# A nanobody on a UPF0033 domain: design review of the interface

## The target and its site

The target is a UPF0033 domain-containing protein from Oceanospirillales, a small domain in the same family as the bacterial sulfur carrier TusA. The binder is a nanobody, a single antibody domain that reaches its target mainly through three loops, CDR1, CDR2 and CDR3. Residues are numbered sequentially along each chain shown, not by an antibody scheme.

Target sequence: MGANVSDLTRQEFTLQLDLKGLSCPLPLLKMKLALKKLEPGQIIYVETSDSGSWQDFHKFTTITDNELISAQECDSSYQFVIKKGS

Starting binder sequence: QVQLQESGGGLVAAGGSLRLSCAASGNISSINAMGWYRQAPGKERELVASILNPRSPDYADSVKGRFTISRDNAKNTVYLAMASLKPEDTAVYYCAAARSVFIDPSGRFNPLDPYWGQGTQVTVSS

The structures are computed, and so are the outcomes: each effect comes from comparing how a structure prediction model scored the interfaces, and nothing was measured.

The site centers on a target strand, Leu15 to Asp18, which offers backbone hydrogen bonds and a mix of greasy and polar side chains. The loop before it carries Glu12, Phe13 and Thr14, and the loop after it runs from Leu19 to Leu22. To one side lie Lys37, Glu39 and Gln42, a polar and mostly charged corner. In the starting model, the binder's CDR3 ran along the strand while CDR1 and CDR2 covered the corner.

## The far end of CDR3 and the tip of CDR2

The first variant changed phenylalanine 109 to asparagine. Phe109 sits late in the binder's CDR3, and its ring rested against the target's Lys37. What happened to predicted binding with this swap was a steep drop, so the baseline kept its phenylalanine. The model gave no placement of Asn109 that could be trusted. A likely reason is that asparagine is smaller and lacks the ring that had covered the lysine.

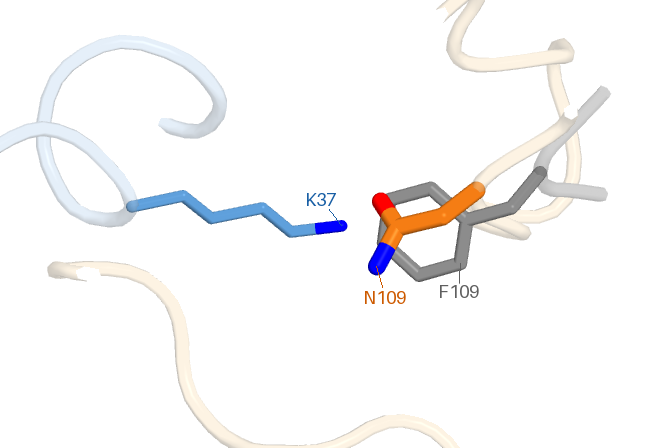
Phenylalanine 109 to asparagine, with the variant laid onto the earlier design's pose; the old side chain is gray, the new one orange and the target's Lys37 blue. In every panel, a dashed line is a polar contact in that particular model; the text counts only contacts that most of the models share.

The next variant swapped proline 54 to aspartate at the tip of the binder's CDR2, where the proline had no lasting contact with the target. When aspartate was introduced into the baseline, predicted binding improved, and the swap was carried forward. The new acid itself sat near the target's Glu39, a pairing of like charges that should not help. Around it, though, the binder's Asn32 gained a hydrogen bond to Gln42 and Arg55 came to rest on Lys37, while Ser56 lost its hydrogen bond to the Lys37 backbone. The gain may have come through these neighbors, but the contacts do not settle it.

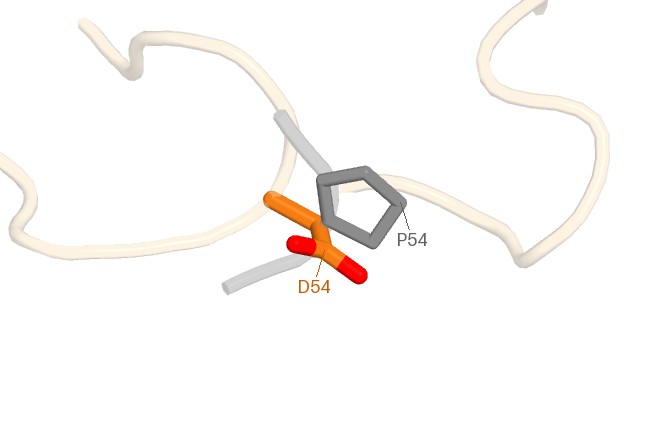
Proline 54 to aspartate in CDR2, with no target residue close enough to be drawn.

Aspartate 113 to glutamate came next, at the base of the binder's CDR3, where the aspartate had no steady contact with the target. Looking at this swap, the predicted verdict was neutral, and the baseline stayed as it was. Glu113 made no steady contact either. The swap kept the charge and added only a little length, which probably explains why so little changed.

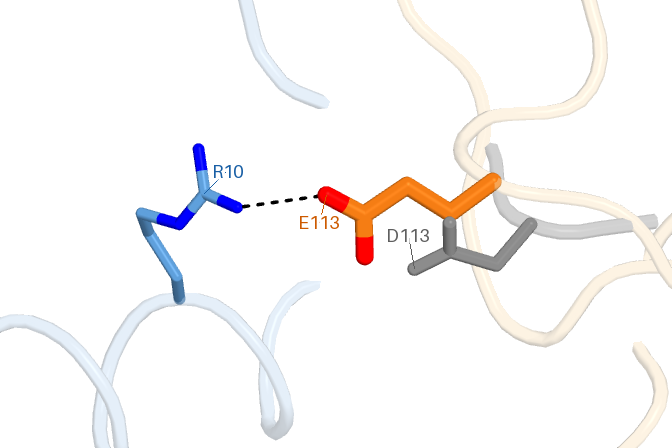
Aspartate 113 to glutamate, with the target's Arg10 drawn.

## CDR3 along the strand, and serine 56

Attention then moved to the start of CDR3, with arginine 99 to threonine. The binder's Arg99 made only light contact with the target's Gln11, Phe13 and Thr14. In this binder, the swap reduced predicted binding, and the arginine stayed. Thr99 had no reliable placement. Threonine is shorter and uncharged, and a positive charge plausibly suits a loop that contains Glu12, although the baseline showed no direct pairing with that acid.

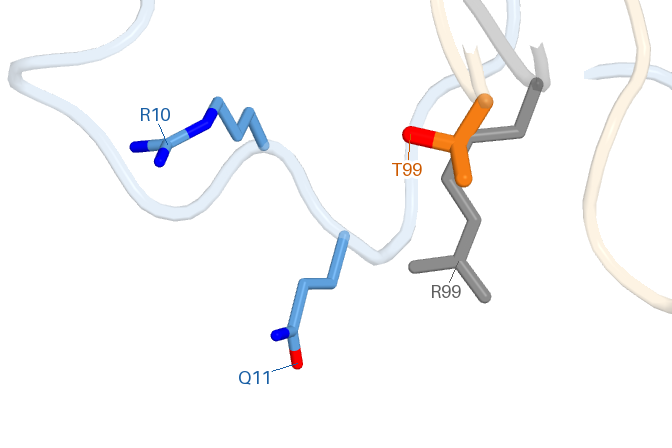
Arginine 99 to threonine, with the target's Arg10 and Gln11 drawn.

The following variant combined serine 56 to arginine, serine 100 to tryptophan and leucine 112 to phenylalanine. In the baseline, the binder's Ser56 lay against the target's Lys37, Ser100 against Thr14, and Leu112 against Gln16. With all three swaps in place, predicted binding went down sharply, and none was kept. The model could not place any of the new side chains with confidence. All three are bulkier than what they replaced, so crowding is a fair guess, but the variant cannot say which swap did the damage.

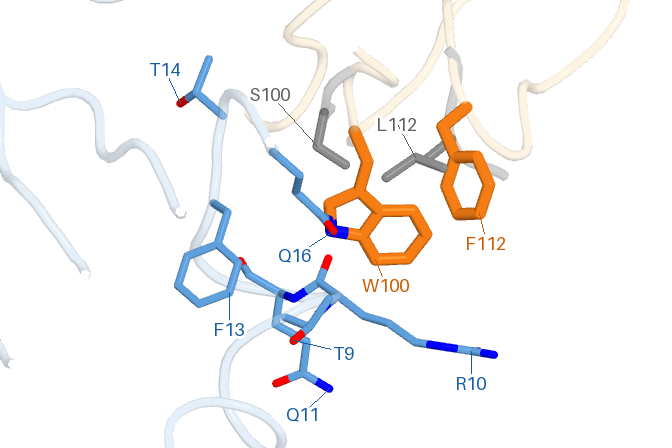
Serine 100 to tryptophan and leucine 112 to phenylalanine, with the variant laid onto the earlier design's pose and the target's Thr9, Arg10, Gln11, Phe13, Thr14 and Gln16 drawn.

Arginine 99 was tested again, this time to leucine, against the same light contacts with Gln11, Phe13 and Thr14. When leucine was introduced into the baseline, predicted binding declined heavily, and the arginine remained. Again no dependable placement emerged. Leucine has more bulk than threonine but is equally uncharged, which fits the idea that the charge matters here.

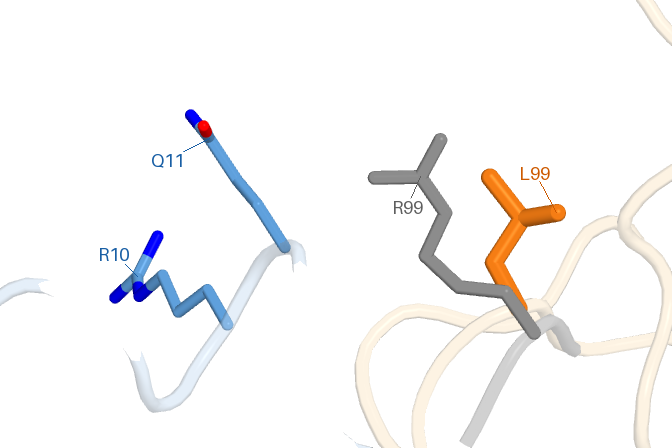
Arginine 99 to leucine, with the variant laid onto the earlier design's pose and the target's Arg10 and Gln11 drawn.

Isoleucine 103 to lysine altered the middle of CDR3. The binder's Ile103 nestled against Leu15 and Leu17 of the target strand, and its backbone was hydrogen bonded to the backbone of Gln16. Looking at this swap, the predicted verdict was strongly unfavorable, so isoleucine was retained. The pose of Lys103 was too uncertain to read. The probable cause is a charged side chain placed where two leucines had met a greasy one.

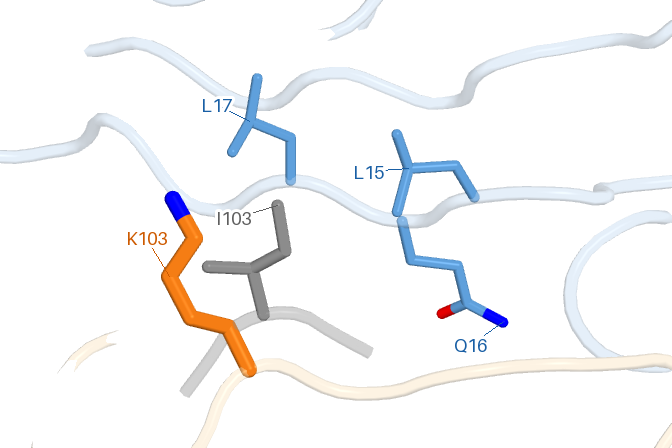
Isoleucine 103 to lysine, with the variant laid onto the earlier design's pose and the target's Leu15, Gln16 and Leu17 drawn.

A third swap at the start of CDR3 took arginine 99 to proline, starting from the same slight contacts with Gln11, Phe13 and Thr14. In this binder, proline cut predicted binding severely, and the baseline was unchanged. The model offered no firm position for Pro99. Like threonine and leucine, proline removes the positive charge, and that shared loss is the simplest reading of all three results.

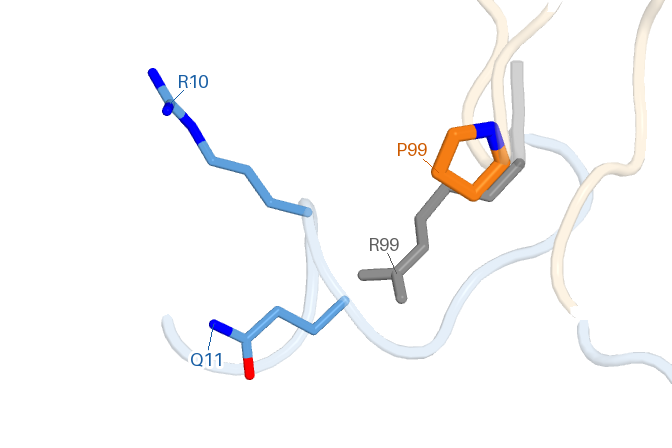
Arginine 99 to proline, with the variant laid onto the earlier design's pose and the target's Arg10 and Gln11 drawn.

Serine 56 to glycine returned to CDR2, where the binder's Ser56 rested on the target's Lys37. What happened to predicted binding with glycine was a large fall, and serine was kept. No trustworthy placement was available for Gly56. Glycine has no side chain to lay against the lysine, though losing one modest contact hardly seems enough to account for a fall of this size.

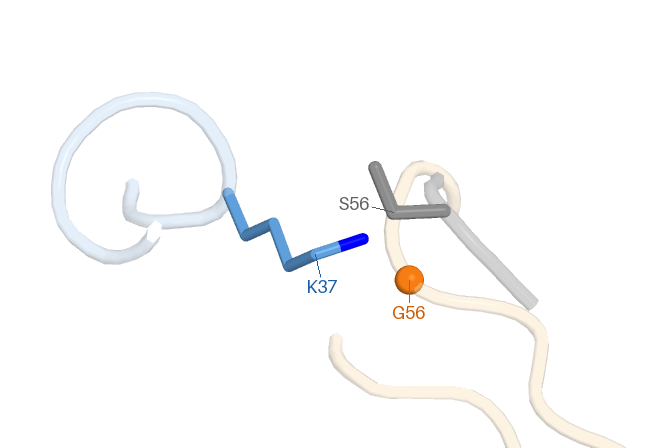
Serine 56 to glycine, with the target's Lys37 drawn.

## Combined swaps across the loops

One variant changed three CDR3 residues together: valine 101 to alanine, proline 105 to arginine and aspartate 113 to asparagine. The binder's Val101 shared backbone hydrogen bonds with Thr14 and Gln16 and leaned on Leu15; Pro105 and Asp113 had no steady contact with the target. When the trio was introduced into the baseline, predicted binding improved, and all three were carried forward. Ala101 kept the backbone bonds but gave up Leu15, the side chain of Arg105 formed a hydrogen bond to the Lys20 backbone, and Asn113 still touched nothing steadily. Elsewhere, Phe109 lost its contact with Lys37. The new arginine bond is the most visible gain, but the swaps came together and the credit cannot be divided.

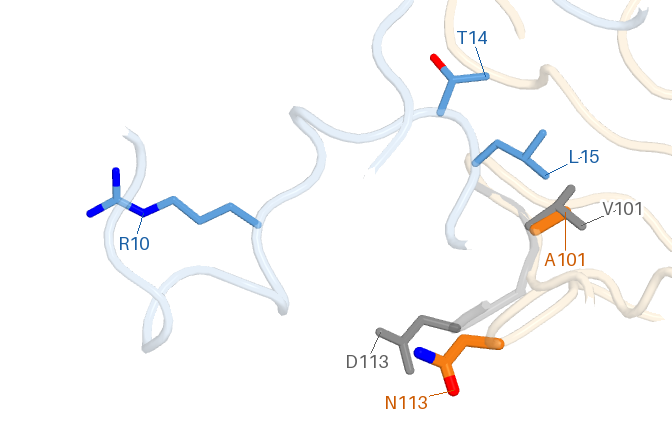
Valine 101 to alanine and aspartate 113 to asparagine, with the target's Arg10, Thr14 and Leu15 drawn.

Another variant joined asparagine 32 to arginine, arginine 55 to asparagine and phenylalanine 102 to valine, one swap in each loop. The binder's Asn32 touched Thr14 and was hydrogen bonded to Gln42; Arg55 formed a salt bridge with Glu39 but also sat near the like-charged Lys84; Phe102 covered Gln16. Looking at the three together, the predicted verdict was heavily unfavorable, and none was kept. Arg32 still met Thr14 but lost Gln42, Asn55 reached nothing steadily, and Val102 only grazed Gln16. The neighboring Asn53 lost its contacts with Lys37, Glu39 and Gln42, while Ser100 gained a hydrogen bond to the Phe13 backbone. The broad loss of polar contacts at the corner probably contributed, but no single swap can be blamed.

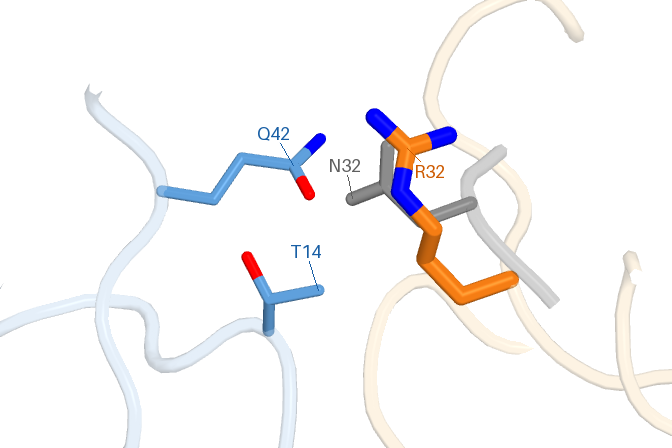
Asparagine 32 to arginine, with the target's Thr14 and Gln42 drawn.

Phenylalanine 102 to methionine then tested one of those positions alone. The binder's Phe102 lay over the target's Gln16. In this binder, the swap did not noticeably alter predicted binding, and phenylalanine stayed in the baseline. Met102 covered Gln16 as well. Both side chains are long and nonpolar, which may be what the position needs.

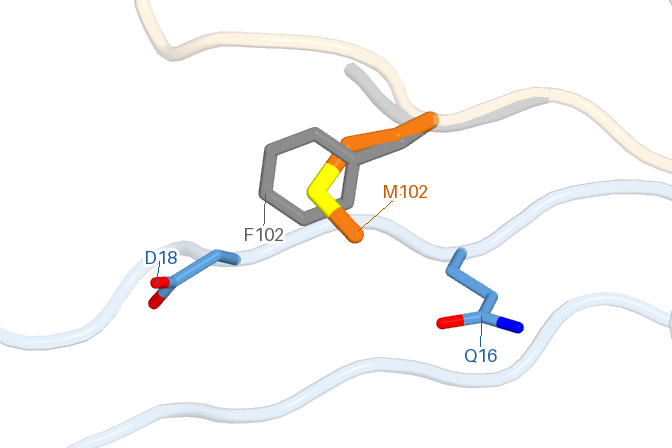
Phenylalanine 102 to methionine, with the target's Gln16 and Asp18 drawn.

The next variant put back two starting residues and added something new: aspartate 54 to proline, alanine 101 to valine and arginine 105 to serine. The binder's Asp54 sat near the like-charged Glu39, Ala101 shared backbone hydrogen bonds with Thr14 and Gln16, and Arg105 bonded to the Lys20 backbone. What happened to predicted binding with this set was a decline, so the baseline held. Val101 regained Leu15, Ser100 bonded to the Phe13 backbone and Phe109 returned to Lys37. Against that, Pro54 and Ser105 made no steady contact, Asn32 lost Gln42, Leu52 lost Lys37, and the binder's Lys75 lost a salt bridge with Glu39. The lost polar contacts may have outweighed the regained packing, though the share of each swap is unknown.

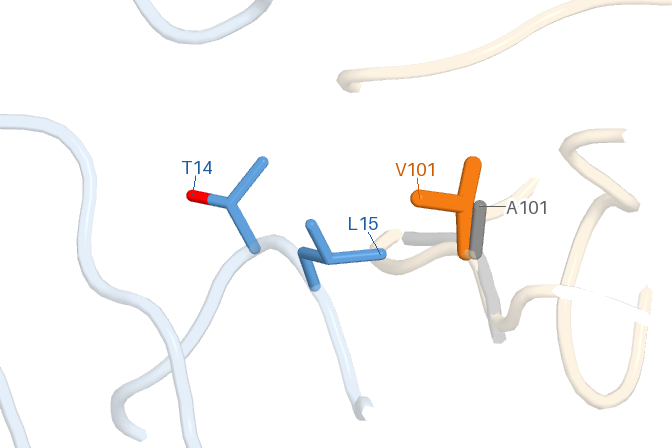
Alanine 101 to valine, with the target's Thr14 and Leu15 drawn.

## Arginine 55 and phenylalanine 102

Arginine 55 to glycine removed a whole side chain from CDR2. The binder's Arg55 held its salt bridge with Glu39, with the like-charged Lys84 close by. When glycine was introduced into the baseline, predicted binding improved by a large margin, and the swap was carried forward. This came despite real losses: Gly55 touched nothing steadily, and Asn53 gave up its contacts with Lys37, Glu39 and Gln42. In exchange, Asp54 settled against Lys37 and Ser56 formed a hydrogen bond to it. Removing a positive charge from a corner that holds lysines may have made room for these contacts.

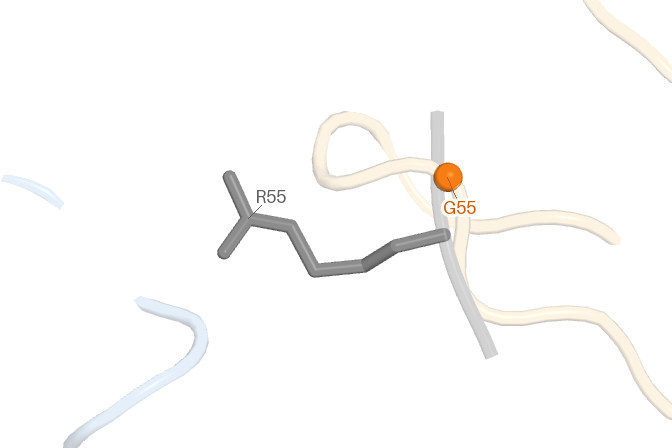
Arginine 55 to glycine, with the old binder laid onto the new pose and no target residue close enough to be drawn.

Phenylalanine 102 to isoleucine revisited the strand. In the new baseline, the binder's Phe102 covered both Gln16 and Asp18. Looking at this swap, the predicted verdict was unfavorable, and phenylalanine stayed. Ile102 kept Gln16 but lost Asp18, and Asn32 lost its hydrogen bond to Gln42. Isoleucine is shorter than phenylalanine or methionine, so reduced reach is a reasonable explanation.

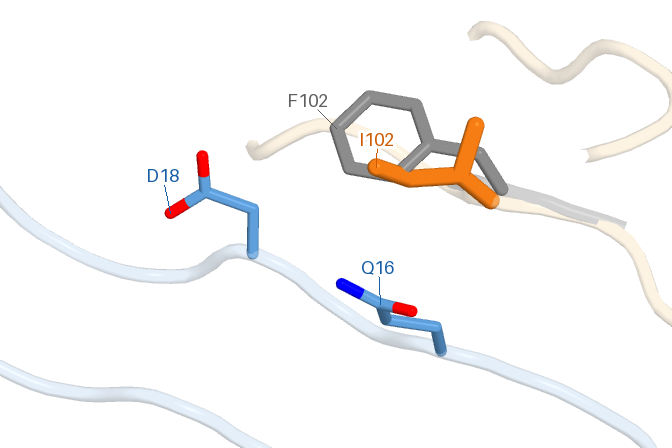
Phenylalanine 102 to isoleucine, with the target's Gln16 and Asp18 drawn.

The last variant combined serine 30 to aspartate, leucine 52 to asparagine and phenylalanine 102 to lysine. The binder's Ser30 had no steady contact, Leu52 rested on Lys37, and Phe102 covered Gln16 and Asp18. In this binder, the set sharply reduced predicted binding, and none was kept. Asp30 still made no steady contact, Asn52 hardly met Lys37, and Lys102 kept Gln16 but not Asp18. Asn32 lost Gln42, Asp54 lost Lys37, and Arg99 lost a salt bridge with Glu12. Replacing two nonpolar contact residues with polar ones likely hurt, but the swaps were not separated.

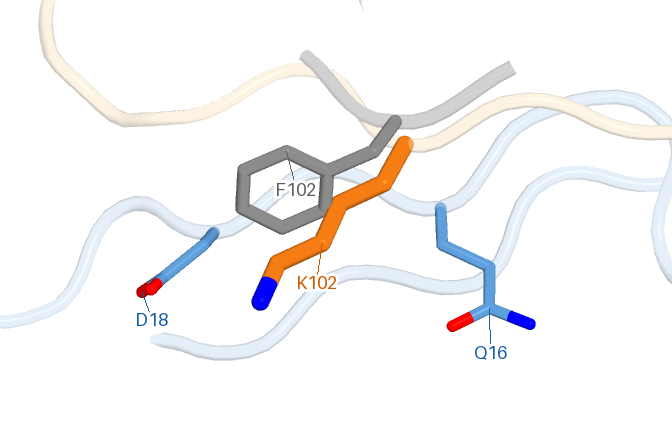
Phenylalanine 102 to lysine, with the target's Gln16 and Asp18 drawn.

## The design that came out ahead

The best design overall was the baseline set by arginine 55 to glycine. It differs from the start by five swaps: proline 54 to aspartate, arginine 55 to glycine, valine 101 to alanine, proline 105 to arginine and aspartate 113 to asparagine. Its binding is predicted to be far better than that of the start, and the model was confident in the interface.

Final binder sequence: QVQLQESGGGLVAAGGSLRLSCAASGNISSINAMGWYRQAPGKERELVASILNDGSPDYADSVKGRFTISRDNAKNTVYLAMASLKPEDTAVYYCAAARSAFIDRSGRFNPLNPYWGQGTQVTVSS

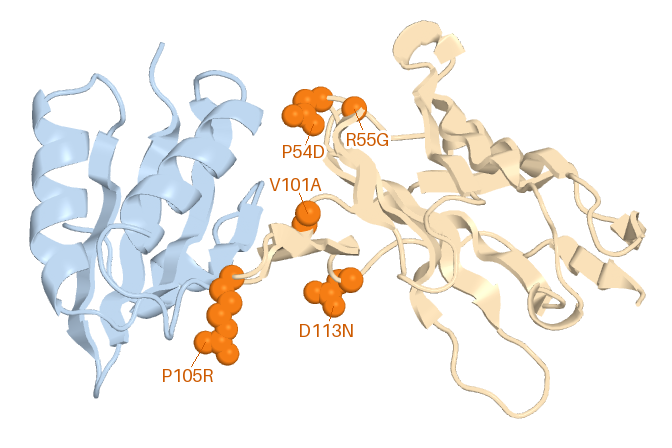
The whole final complex, with the target in pale blue, the binder in pale orange and the side chains that differ from the start as orange spheres.

## What this target wants from a binder

The predictions favor a CDR3 that pairs with the target strand through its backbone and keeps nonpolar side chains facing it. Position 103 wants a greasy residue against Leu15 and Leu17; lysine there was costly. Position 102 wants a long nonpolar side chain over Gln16: phenylalanine and methionine scored alike, and isoleucine fell short. Valine and lysine appeared there only in combinations that failed.

Position 99 favors arginine. Three uncharged replacements all lowered predicted binding, and the final model pairs this arginine with Glu12. Arginine at 105 is promising because it reaches the loop after the strand, but it arrived alongside the changes at 101 and 113, so its own worth is unproven.

At the lysine corner, the predictions favor small or acidic CDR2 residues: aspartate at 54, glycine at 55 and serine at 56. Glycine did not suit 56, so smaller is not always better. Extra positive charge near Lys37 looks unwise, though arginine at 56 was tried only in company. Phenylalanine 109 mattered in the starting design, but its contact with Lys37 is absent from the final one, so its present role is less certain.